Designing a minibinder for a helix-turn-helix transcriptional regulator

This site on a helix-turn-helix transcriptional regulator poses two chemical problems at once. One helix exposes leucines and isoleucines that need nonpolar cover, while a neighboring aspartate-rich stretch needs partners that offset its charge.

The target: MLDFWLNVKERLDDNDISQKELAAAINESYNTLQSWITKDRLPNAEQAVNIARVLKTSVEYLVTKKDLNFKKDNSRTIALLEQAIESLR

The starting binder: PTARQRVYSAIVSQMNREEVLEALEKFAGEEDARIVAEARLRKIERRRARRAAKQKKKKKKNN

Predicted structure:
Amino acid sequence: MLDFWLNVKERLDDNDISQKELAAAINESYNTLQSWITKDRLPNAEQAVNIARVLKTSVEYLVTKKDLNFKKDNSRTIALLEQAIESLR
Amino acid sequence: PTARQRVYSAIVSQMNREEVLEALEKFAGEEDARIVAEARLRKIERRRARRAAKQKKKKKKNN
């Protein structure tokens, strides 16, 4: 199995998301997602980006398990929490 | 629960494990946020434990 799918499964667990939920979030059928995994085939670039966004990570991380330059993201919910803390202080 | 805890819970419930851990570190001095984030982390860890237990069931189940 490609490291990509191993890393996708790890990120699903971290995000508490099922494979069915992932498929729905990227506008693909569950059967299509299962076919990619079963056939050990990478999604196309657009699909890979969509998967990474849902899993709050990067395509680079999913492919290599490394992304020393990916530092953005997690910020939306963190930023909202920070704003709520400041507003209610 | 306090009003702060209710507001924080609405936001924190959307966090994954990495985000919760970051929140606990970044907002360690904010008691209400810490309480909510710790509760969310416990929920996440319980779900992870259930998945690990399911994996240990071996080849018997739906495979």

The binder's first helix covers the target's Leu81, Ile85 and Leu88, and its third offers arginines to the target's Asp13, Asp14 and Asp16. All structures and outcomes here are computed, and none has been confirmed by experiment. Each variant is built on the incumbent, the best design so far, and compared with it. Mutated residues always belong to the binder, and the partners they touch to the target. Mutations come in threes, so explanations are inferences.

We begin with Gln14 to Glu, Arg17 to Tyr and Glu30 to Trp. Gln14 grazes Lys56 and Thr77, Arg17 grazes Asp14, and loop residue Glu30 lies against Ile85 while pairing with Arg89. The predicted call: worse. No reliable pose emerges, perhaps because tryptophan cannot replace that salt bridge.

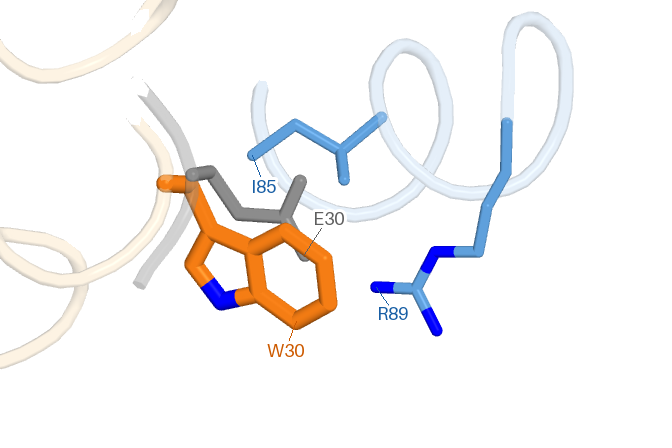
Glu30 to Trp on the earlier pose near Ile85 and Arg89, with the old side chain gray, the new orange and target residues blue. The close-ups each come from a single predicted structure, whose polar contacts are dashed; the discussion ignores those that don't recur across predictions.

Next come Phe27 to His, Arg48 to Asn and Gln55 to Leu. Phe27, in a loop, touches Leu81, Glu82 and Ile85; Arg48 pairs with Asp13 and Asp14; Gln55 has no lasting partner. Basically, the trio pushes predicted binding sharply upward, and this becomes the incumbent. His27 keeps Glu82 and Ile85, while Asn48 and Leu55 make no stable contact. The binder shifts, pairing its Arg40 with the target's Asp14 and its Lys43 with Asp13. That repositioning may explain the gain.

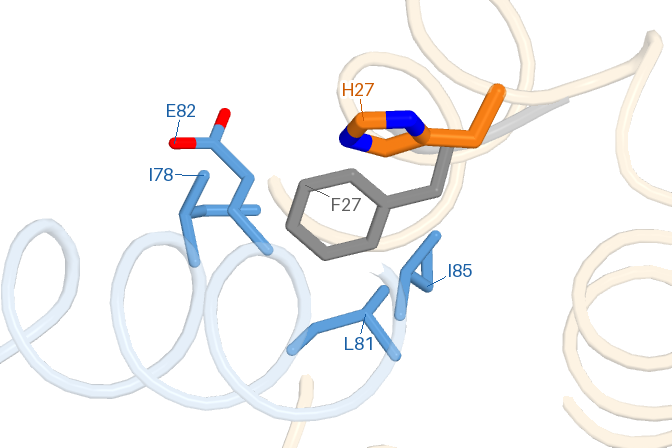
Phe27 to His beside Ile78, Leu81, Glu82 and Ile85.

Consider Tyr8 to Leu, Asn16 to Tyr and Ala23 to Trp. Tyr8, on the first helix, covers Leu81, Ala84 and Ile85; Asn16 brushes Asn74, and Ala23 brushes Ile78 and Leu81. The modelled outcome: a greatly destabilized complex, with no dependable pose. Leucine may cover too little, and tryptophan may crowd the space.

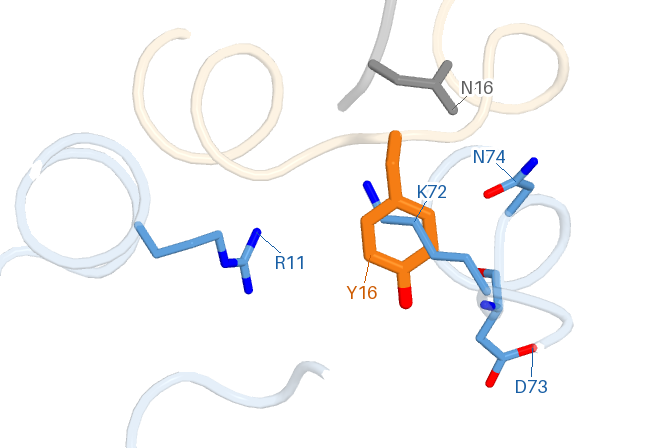
Asn16 to Tyr on the earlier pose, near Arg11, Lys72, Asp73 and Asn74.

Now take Met15 to Gln, Lys26 to His and Arg47 to Gln. Met15 rests on Thr77, Ile78 and Leu81; Lys26 pairs with Glu82; Arg47 touches Glu10 and bridges Asp13 and Asp14. The predicted call: far worse. The placement becomes uncertain, plausibly because the glutamines put a polar amide against nonpolar surface and leave the aspartates without a countercharge.

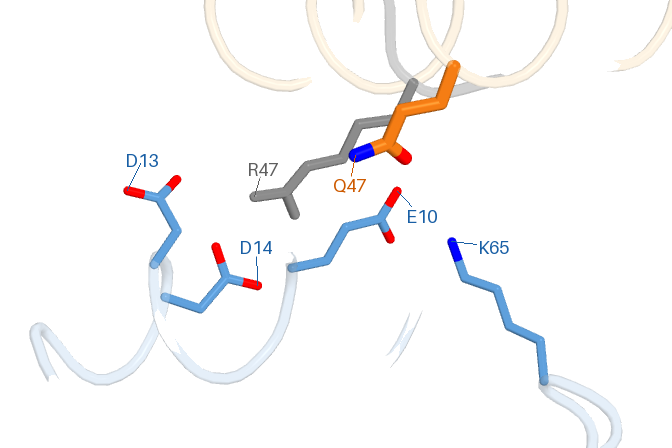
Arg47 to Gln on the earlier pose, near Glu10, Asp13, Asp14 and Lys65.

Another variant combines Gln14 to Met, Glu30 to Ala and Ala33 to Val. Gln14 now hydrogen-bonds to the backbone of Asp14, and the other two touch Ile85. Basically, these push expected binding steeply downward, leaving no trustworthy pose. Altering two neighbors of Ile85 may spoil the fit around it.

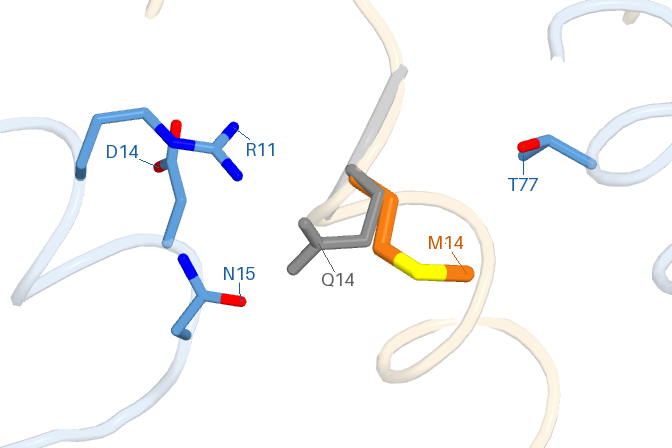
Gln14 to Met on the earlier pose, near Arg11, Asp14, Asn15 and Thr77.

Turn to Arg4 to Lys, Ala23 to Gly and Arg40 to Phe. Arg4 lies on Leu88, Ala23 skims Ile78 and Leu81, and Arg40 pairs with Asp14. The computed outcome: a much less stable complex, whose geometry is unresolved. Phenylalanine cannot form a salt bridge, and glycine may loosen the second helix.

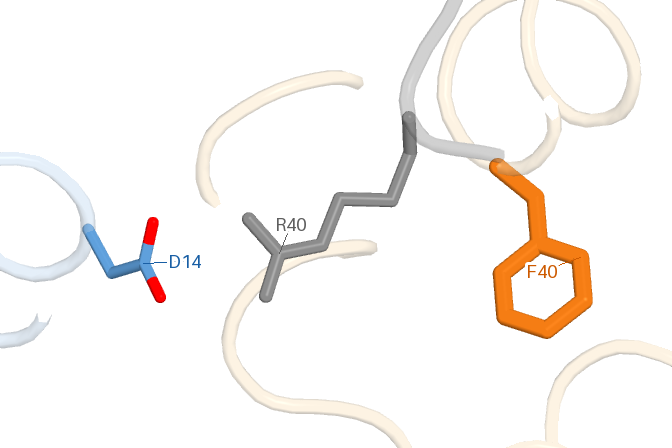
Arg40 to Phe on the earlier pose, beside Asp14.

Arg4 to Phe, Lys26 to Phe and Lys43 to Asn replace residues touching Leu88, Glu82 and Asp13, respectively. The predicted call: much worse, with no settled pose. Phenylalanine might seem suited to leucine, but any benefit could be hidden by removing positive charge from an acidic interface.

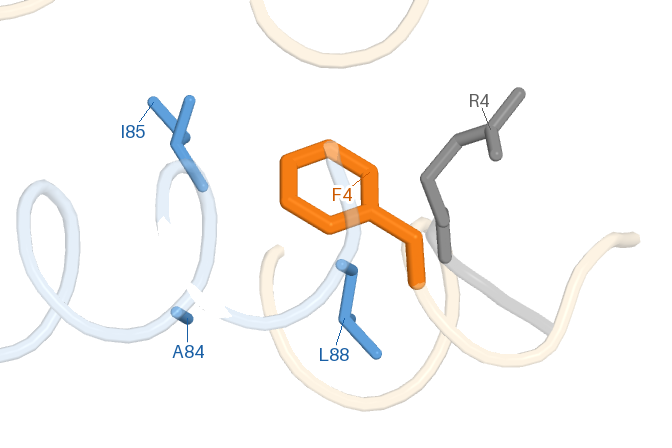
Arg4 to Phe on the earlier pose, near Ala84, Ile85 and Leu88.

Next are Gln14 to Glu, Glu22 to Met and Lys54 to Phe. Gln14 bonds to the Asp14 backbone, Glu22 leans on Ile78, and Lys54 engages Asp3 and the Met1 backbone. Basically, the set pushes modelled binding far downward. The pose is unreliable, and a new carboxylate near the target's Asp14 may be repelled.

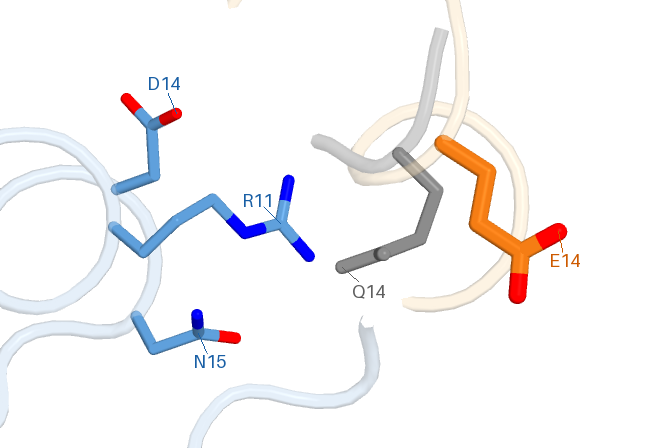
Gln14 to Glu near Arg11, Asp14 and Asn15.

Take Arg4 to His, Ser13 to Ala and Arg40 to His. The arginines meet Leu88 and Asp14, respectively, and Ser13 hydrogen-bonds to the Asp14 backbone. The predicted outcome: severe destabilization, without a clear pose. Histidine, shorter and mostly neutral, probably substitutes poorly for arginine.

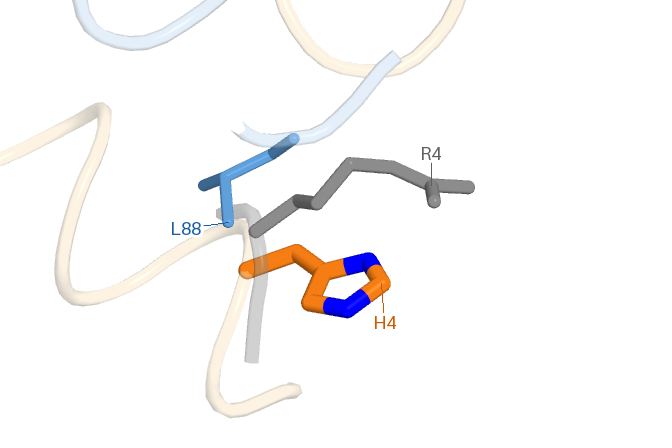
Arg4 to His on the earlier pose, beside Leu88.

Now come Ser13 to Asn, Glu19 to Met and Lys43 to Met. Ser13 bonds to the Asp14 backbone, Glu19 on the second helix touches Asn74 and Ile78, and Lys43 pairs with Asp13. The computed call: far worse, with no convincing placement. Methionine approximates lysine's shape but lacks the charge that aspartate likely needs.

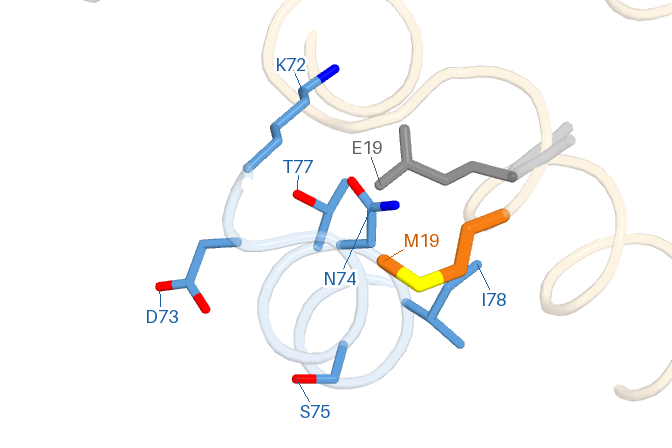
Glu19 to Met on the earlier pose, near Asn74, Ser75, Thr77 and Ile78.

Consider Glu19 to Arg, Lys26 to Ala and Arg51 to Lys. Glu19 touches Asn74 and Ile78; Lys26 pairs with Glu82; Arg51 contacts Leu6 and the like-charged Lys65, hydrogen-bonds to Asn7 and pairs with Glu10. Basically, these drive predicted binding strongly downward, leaving the pose undetermined. Lysine keeps the charge but may miss arginine's wider hydrogen bonding.

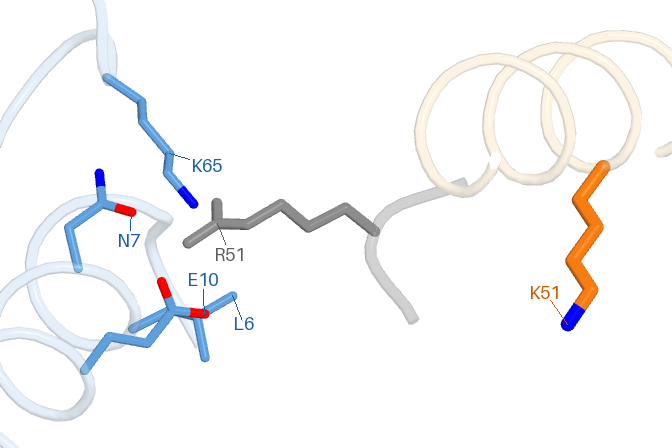
Arg51 to Lys on the earlier pose, near Leu6, Asn7, Glu10 and Lys65.

Another set is Arg4 to Val, His27 to Val and Arg47 to Lys. Arg4 touches Leu88, His27 touches Glu82 and Ile85, and Arg47 spans Asp13 and Asp14. The modelled outcome: a heavily destabilized complex lacking a firm pose. The valines may lack reach, and lysine may span two carboxylates less well.

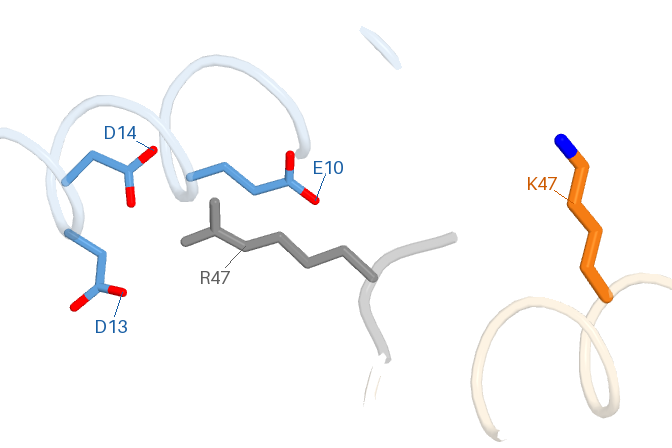
Arg47 to Lys on the earlier pose, near Glu10, Asp13 and Asp14.

Turn to Ser13 to Pro, Met15 to Leu and Arg47 to Glu. Ser13 bonds to the Asp14 backbone, Met15 covers Thr77, Ile78 and Leu81, and Arg47 bridges Asp13 and Asp14. The predicted call: much worse, with no credible pose. Proline may disrupt the first helix, while glutamate faces like charges.

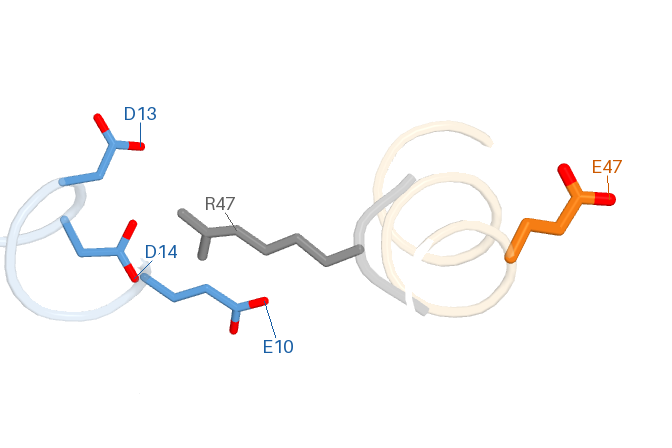
Arg47 to Glu on the earlier pose, near Glu10, Asp13 and Asp14.

Next come Ala28 to Pro, Lys43 to Arg and Asn48 to Arg. Of these, only Lys43 has a steady partner, Asp13. Basically, the mutations push expected binding upward, and all join the incumbent. The pose shifts: Arg43 pairs with Asp16 and Arg48 with Asp14, while Pro28 stays clear of the target. Binder Lys26 and Gln14 lose their bonds, and Arg40 leaves Asp14. The new arginine bridges may compensate, although position 48 also lost its arginine in an earlier gain, so its value probably depends on context.

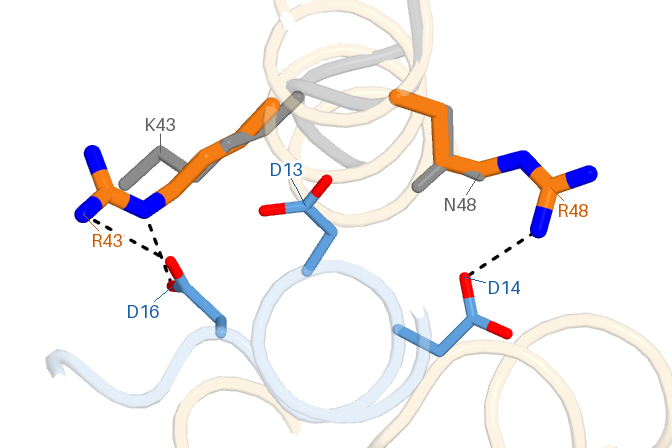
Lys43 to Arg and Asn48 to Arg near Asp13, Asp14 and Asp16, with the old binder on the new pose.

Now take Pro1 to Gln, Val7 to Ile and Ala23 to Val. Pro1 has no regular contact, Val7 rests on Leu88, and Ala23 only skims Ile78 and Leu81. The predicted outcome: a more stable complex, which becomes the incumbent. Gln1 remains free, Ile7 keeps Leu88, and Val23 now sits firmly against Ile78 and Leu81. Modest enlargement probably fills space, consistent with the losses in variants carrying glycine or tryptophan at 23.

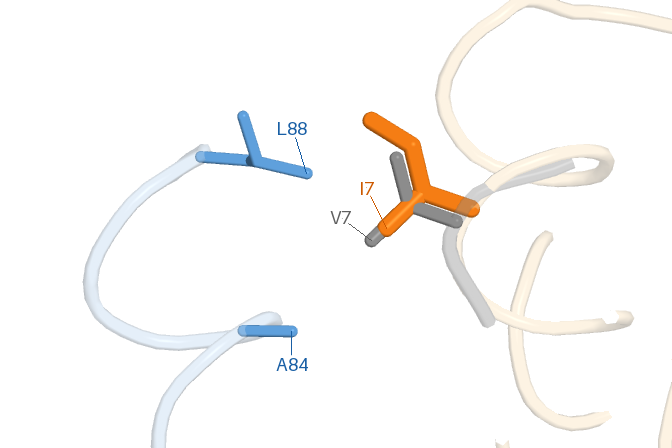
Val7 to Ile beside Ala84 and Leu88.

Consider His27 to Asn, Glu30 to Ser and Arg48 to Asn. His27 now hydrogen-bonds to Glu82, Glu30 meets Ile85 and Arg89, and Arg48 pairs with Asp14. The modelled call: far worse, with an uncertain pose. Asn48 was tolerated before, so the loop mutations, or their combination with it, may be responsible.

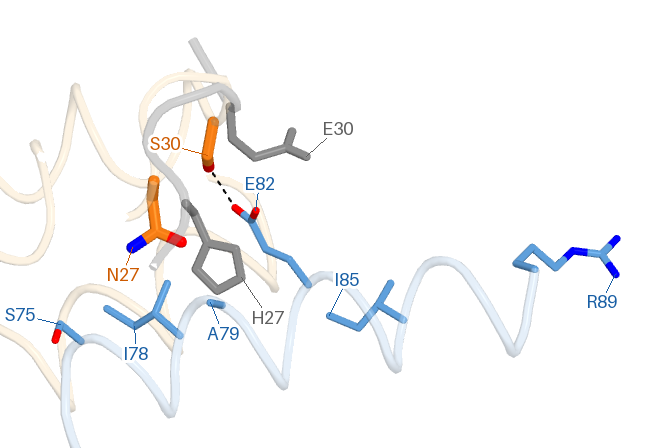
His27 to Asn and Glu30 to Ser near Ile78, Glu82, Ile85 and Arg89.

Next are Gln14 to Arg, Glu19 to Arg and Arg40 to Val. Gln14 grazes Thr77; Glu19 pairs with Lys56 and hydrogen-bonds to Ser75 and Thr77; Arg40 pairs with Asp16. Basically, these send computed binding sharply downward, and no dependable pose remains. Arg19 would likely repel Lys56, and valine cannot balance Asp16.

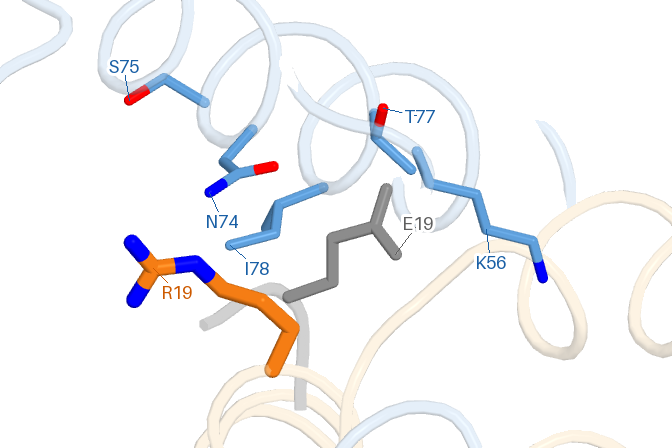
Glu19 to Arg near Lys56, Asn74, Ser75, Thr77 and Ile78.

Take Arg43 to Tyr, Ile44 to Arg and Arg51 to Glu, all on the third helix. Arg43 pairs with Asp16, Ile44 touches Asp14, and Arg51 pairs with Asp13 beside Lys9. The predicted outcome: strong destabilization, without a reliable pose. Glutamate might suit Lys9, but the lost bridges to the aspartates probably matter more.

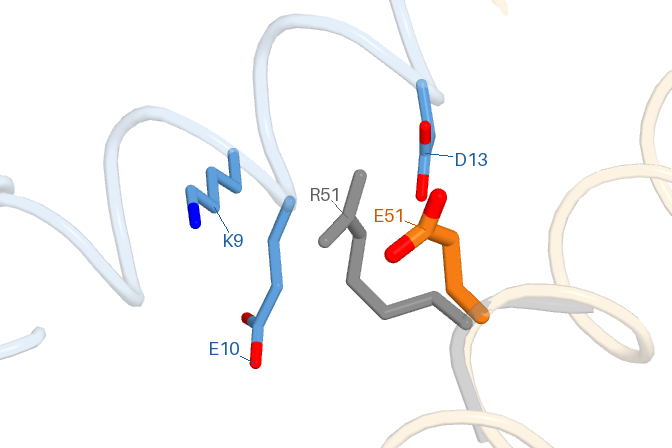
Arg51 to Glu on the earlier pose, near Lys9, Glu10 and Asp13.

The best design carries Pro1 to Gln, Val7 to Ile, Ala23 to Val, Phe27 to His, Ala28 to Pro, Lys43 to Arg and Gln55 to Leu, with Arg48 restored. Its interface is confidently modelled, and it is predicted to bind far better than the start.

Its sequence: QTARQRIYSAIVSQMNREEVLEVLEKHPGEEDARIVAEARLRRIERRRARRAAKLKKKKKKNN

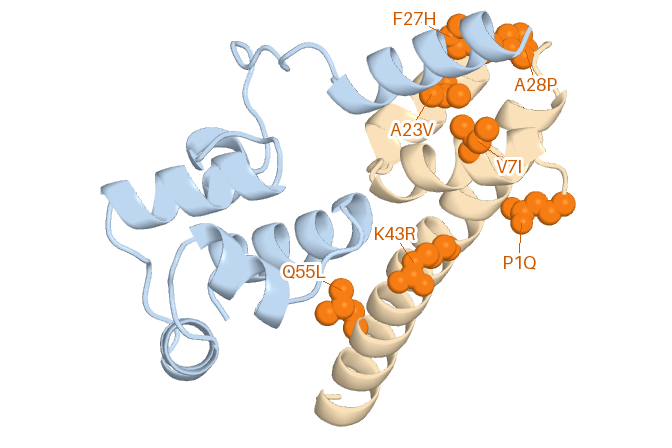
The final complex, target pale blue and binder pale orange, with side chains that differ from the start as orange spheres.

What does this target want? Although no mutation was tested alone, the predictions favor close nonpolar cover of its helix from Thr77 to Leu88, supplied by the binder's Ile7, Tyr8, Ile11, Val12, Met15 and Val23, with Arg4 lying on Leu88. They favor binder arginines at 40, 43, 47, 48 and 51, facing the target's Asp13, Asp14 and Asp16. Around the edges they favor polar partners from the binder: Glu19 for Lys56, His27 for Glu82 and Glu30 for Arg89. They argue against neutralizing or reversing the charges at these positions, assuming lysine can replace arginine, putting proline within a helix, or forcing a bulky ring where a modest side chain fills the gap.